Engineer: The target is a bacterial 4a-hydroxytetrahydrobiopterin dehydratase: MSKTIHCVGCEGGIEALPESEIQARIAQYPDWRYDAGKRRLTKTIEFKGFLKTMSFVNAVAWMANREMHHPDLEVSFNRCIVHFQTHAVDGVTENDFICVEKVEALLD

The starting nanobody is: EVQLVESGGGQVETGGSLRLSCQASGSTSSISQYAWFRQRPGKEREFVATILTSNGRTTYGSSVKGRFTISRDNAKSTVYLQMNSLKPEDTAVYYCYALKGLKGSWGQGTQVTVSS

Co-folded model of the target and the binder:
């Protein structure tokens, strides 16, 4: 279940958020962390078995495709690591936080 | 639309205390997070403290943890920063910040000067 907010294209002047603002905003998502070295938001999620893992992966894929903003995923038998960043600006933008919130709605 | 006005800044000796206030006005019921940032002379703006409106949970920057406390009076739409055990390194312009949706709003800043 998504909020009414959707990602916007980089043509709208979207810019990388300053690290200090990322540090403040990430507090809303306690199981997400900011990886300053890779300039991305990251969450590790564990599942009971491969089918649940892939069900989540497919749900994320559907959401990301609708938002036109896609994660990097590391998927294994019982685990998915989700990374969001905005490659066009080499950093984290508001779109990454939109997608974080939508992933949280999937896990609700 | 959210407007933020800081107050309570001033000069204080090392070891002293100050309490900053930030009055929020406008559409404040949808704000998800308040924060304090600061900009020390010659430095970039840095994160100081934040409080979530949903559950009151707080998070602090490492340089102020244990000395500063962020709090909020929901009835007055006011956010506070209690600053104790102040050091010369805390000299900065302090900014109030409010997050509504994905848009952050900033106050004008208030100067804090900590003398030796």

How does it sit?

Analyst: Every structure and outcome here is a computational prediction, not a measurement. Numbering runs sequentially along each chain. Framework residues F37, R45 and F47 meet a target helix around S20 to A24. Binder Q33 and L52 reach target Q28, while CDR3 residues Y97, L99 and L102 gather around target R25.

Engineer: If the binder carries L to R at position 99, does binding get stronger?

Analyst: No, it is predicted to weaken sharply. Leucine rests against target R25, whereas arginine leaves no reliable pose, plausibly because it brings like charges together.

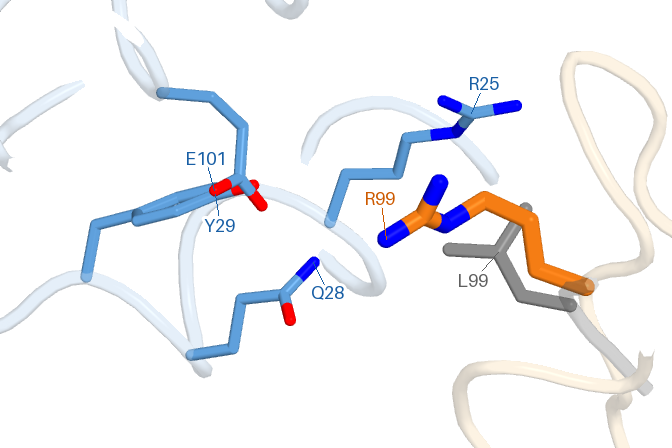
L to R at position 99 near target R25 and Q28, with the old side chain gray, the new orange and target residues blue. Throughout, dashed lines are the polar contacts of just the one model drawn; the text follows the consensus of the predictions, so the two can differ.

Engineer: How does a candidate with Q to Y at position 33, L to F at 52 and L to Q at 99 rank against the parent sequence?

Analyst: Far below it in the predictions. The original residues touch target A24, R25, A27 and Q28; the candidate finds no dependable placement. No single mutation can be blamed.

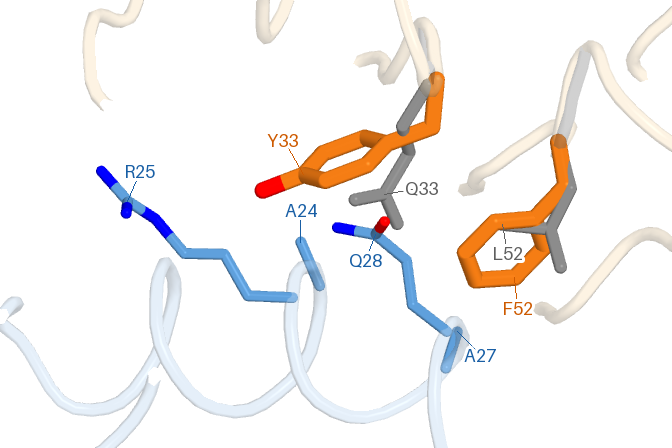
Q to Y at 33 and L to F at 52, overlaid on the parent pose near target A24 and Q28.

Engineer: Does L to F at position 102 make the binder stickier?

Analyst: Yes, it is predicted to be stickier. Leucine contacts target I98. Phenylalanine also reaches target I5, F97 and E101, keeping the backbone hydrogen bond to R25. The ring probably covers this largely hydrophobic patch better. This becomes the parent sequence.

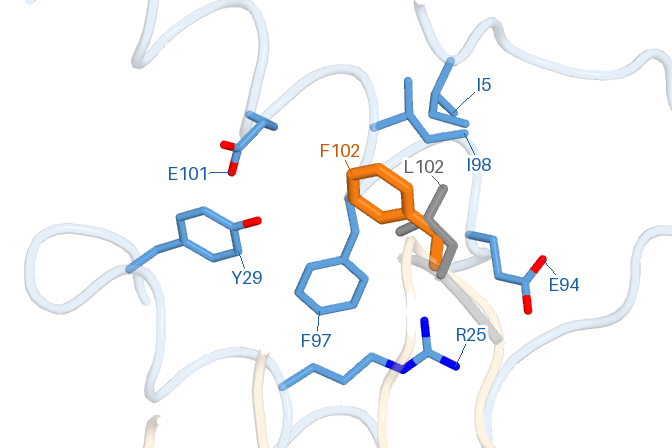
L to F at 102 among target I5, F97, I98 and E101.

Engineer: Does L to H at position 99 improve recognition?

Analyst: No, predicted recognition worsens greatly. Leucine's contact with target R25 gives way to an uncertain pose. Histidine is usually neutral, so shape or polarity probably matters here beyond charge.

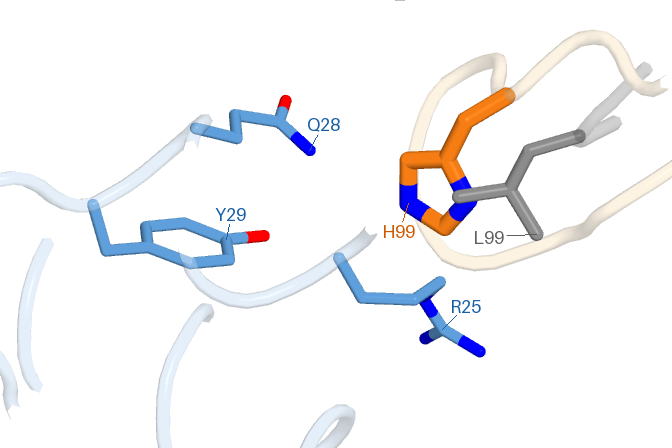
L to H at 99 beside target R25, Q28 and Y29.

Engineer: Would L to W at position 52, R to K at 57 and Y to R at 97 strengthen binding?

Analyst: No, modelled binding is much weaker, with no trustworthy pose. In the parent, L52 lies against target A27 and Q28, R57 grazes the target, and Y97 hydrogen-bonds to target E21 and R25. Crowding at 52 or losing those bonds could be responsible.

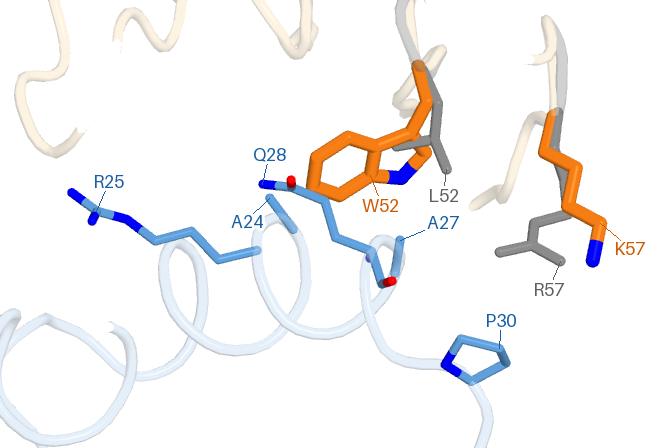
L to W at 52 and R to K at 57, overlaid on the parent pose near target A27, Q28 and P30.

Engineer: Where does Q to L at position 33, with T to P at 53 and G to N at 101, rank?

Analyst: Above the parent sequence, by prediction. L33 gives up glutamine's hydrogen bonds but still leans on target Q28. N101 newly touches target I5, while position 53 still makes no lasting contact. Binder S32 gains a hydrogen bond to Q28, and T50 settles against target A24 and A27. The credit cannot be divided, and all three mutations carry forward.

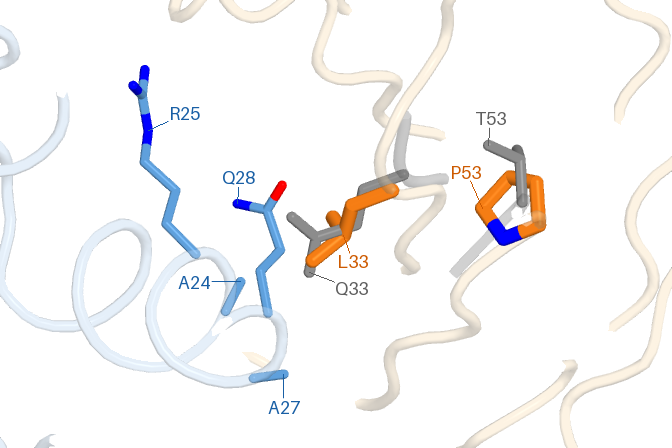
Q to L at 33 and T to P at 53, with target A24, A27 and Q28.

Engineer: Is it stickier with S to K at position 32, L to I at 33 and L to S at 99?

Analyst: No, it is expected to be far less sticky. I33 touches more of the helix and S99 hydrogen-bonds to target E21 and R25, but K32 loses the bond to Q28. The binder shifts, costing framework F37 and R45 contacts. New bonds need not mean a better fit.

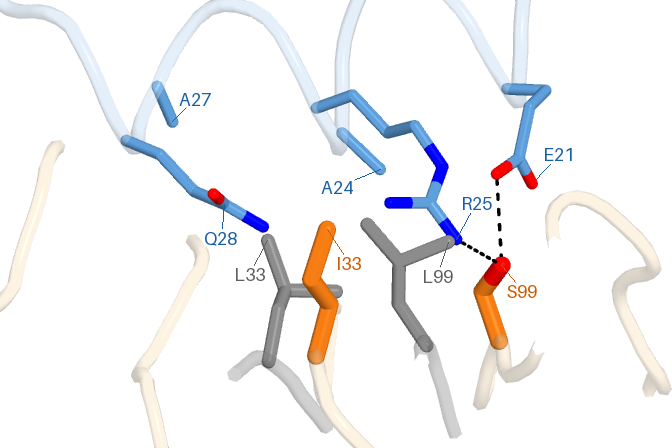
L to I at 33 and L to S at 99 near target E21, R25 and Q28.

Engineer: Does L to M at position 33 improve recognition?

Analyst: No, predicted recognition is essentially unaffected. Methionine adds target A24 and R25 to leucine's contact with Q28, without evident benefit. Leucine stays.

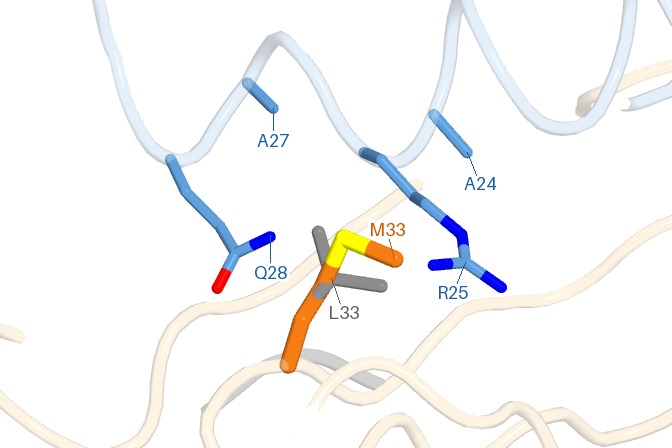
L to M at 33 beside target A24, R25 and Q28.

Engineer: With L to Q at position 52, L to H at 99 and F to M at 102, does binding strengthen?

Analyst: No, it is predicted to fall steeply. The old residues meet target Q28, R25 and the I98 patch; now no pose is convincing. H99 was very damaging alone, so this says little about the other mutations.

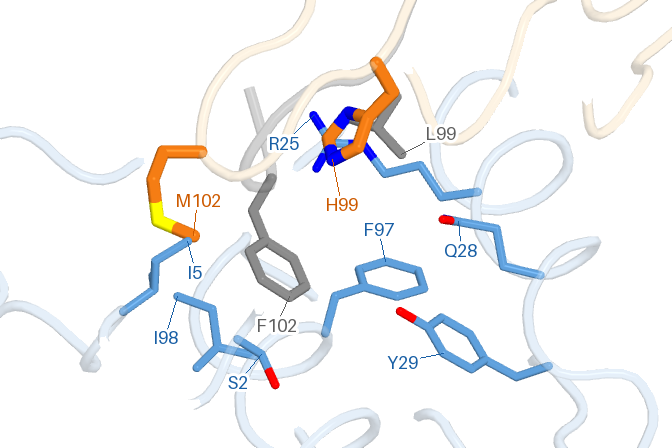
F to M at 102 and L to H at 99, overlaid on the parent pose near target I5, R25 and I98.

Engineer: How does F to R at position 102 rank?

Analyst: Below the parent sequence in the model. Arginine forms salt bridges with target E94 and E101 but loses target F97 and the backbone bond to R25. Binder Y97 loses its bond to R25, N101 leaves target I5, and K103 loses its salt bridge to E94. Charge pairing apparently cannot replace the ring's fit.

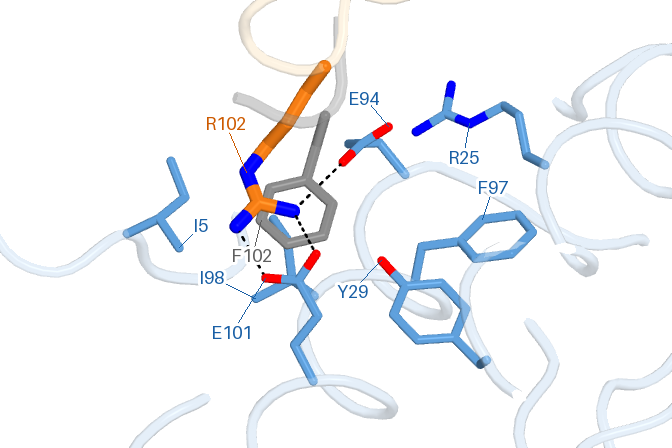
F to R at 102 near target E94, F97 and E101.

Engineer: Do L to V at position 52, G to D at 56 and K to R at 103 make it stickier?

Analyst: No, it is predicted to be about equally sticky. V52 only brushes the helix, position 56 still has no steady contact, and R103 loses lysine's salt bridge to target E94, while L33 picks up target A24. The lost contacts may be dispensable or offset. The parent sequence stays.

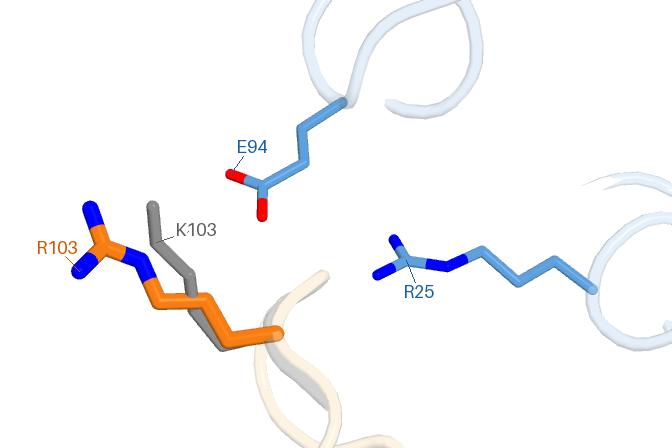
K to R at 103 near target R25 and E94.

Engineer: Do S to Q at position 32, T to I at 50 and F to I at 102 improve recognition?

Analyst: No, computed recognition worsens. Q32 and I50 keep their predecessors' contacts. I102 gains target E94 but loses F97 and E101, making the missing ring a likely, though not isolated, cause.

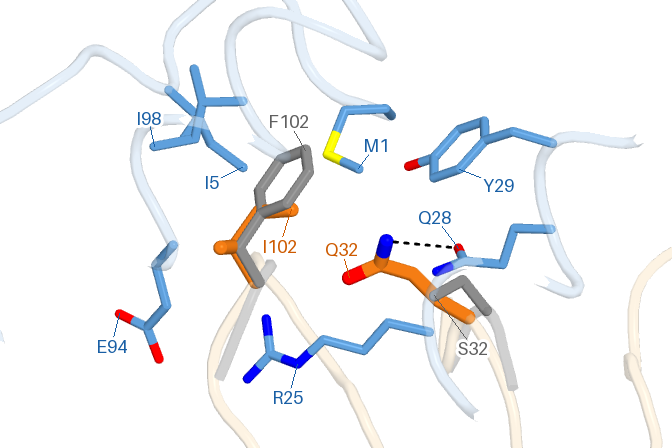
F to I at 102 and S to Q at 32, with target I5, Q28 and I98.

Engineer: Would L to W at position 33 strengthen binding?

Analyst: No, predicted binding is far weaker, and the pose becomes unreliable. Leucine and methionine both fit against target Q28, so tryptophan is probably too bulky.

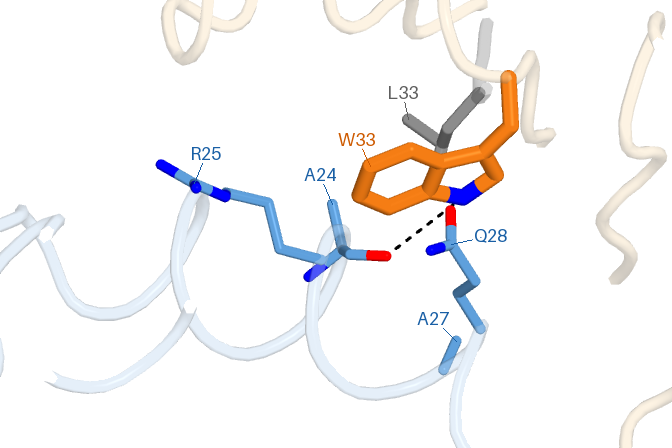
L to W at 33 beside target A24, R25 and Q28.

Engineer: Where does a candidate with S to G at position 32, L to F at 33 and Y to F at 97 rank?

Analyst: It is predicted to rank below the parent sequence. G32 and binder F97 lack the hydroxyls that bonded to target Q28, E21 and R25. F33 touches more of the helix and R57 bonds to target A27's backbone, but L52 leaves Q28. The missing hydroxyls may explain the drop, though the mutations are not separated.

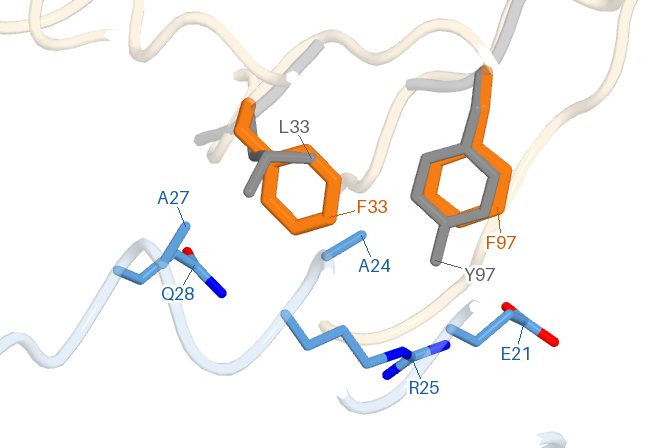
L to F at 33 and Y to F at 97 near target E21, R25 and Q28.

Engineer: Does S to T at position 32 make it stickier?

Analyst: No, modelled stickiness is about the same. Threonine also offers a hydroxyl and keeps the hydrogen bond to target Q28. Serine stays.

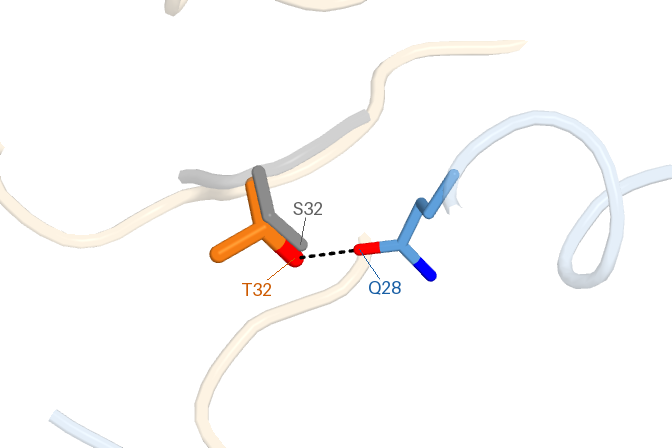
S to T at 32 beside target Q28.

Engineer: Does F to D at position 102 improve recognition?

Analyst: No, predicted recognition worsens severely. The backbone bond to target R25 survives, but the ring's packing disappears and aspartate sits near target E94, which likely repels it. Binder N101 also loses target I5, and K103 its salt bridge.

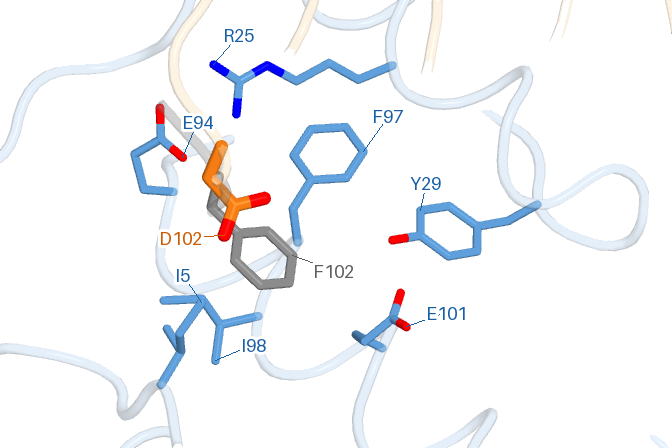
F to D at 102 near target I5, E94 and I98.

Engineer: Which design is best overall?

Analyst: The one with Q to L at position 33, T to P at 53, G to N at 101 and L to F at 102. It has a confidently modelled interface and is predicted to bind far better than the start.

Its sequence is: EVQLVESGGGQVETGGSLRLSCQASGSTSSISLYAWFRQRPGKEREFVATILPSNGRTTYGSSVKGRFTISRDNAKSTVYLQMNSLKPEDTAVYYCYALKNFKGSWGQGTQVTVSS

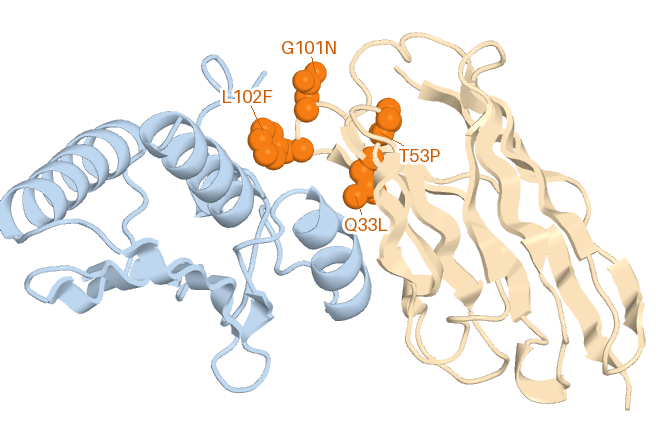
The final complex, target pale blue and binder pale orange, with side chains changed from the start as orange spheres.

Engineer: What does this target want from a binder?

Analyst: The predictions favor phenylalanine at binder position 102, covering target I5, F97 and I98, and leucine at 99 against target R25. They favor leucine or methionine at 33 and serine or threonine at 32, both facing target Q28. Tyrosine at 97, bonding to target E21 and R25, appears worth keeping, though it is never changed alone. Framework F37, R45 and F47 hold the helix in the best model. The predictions argue against either charge at 102, polar or positive replacements at 99, and tryptophan's bulk at 33.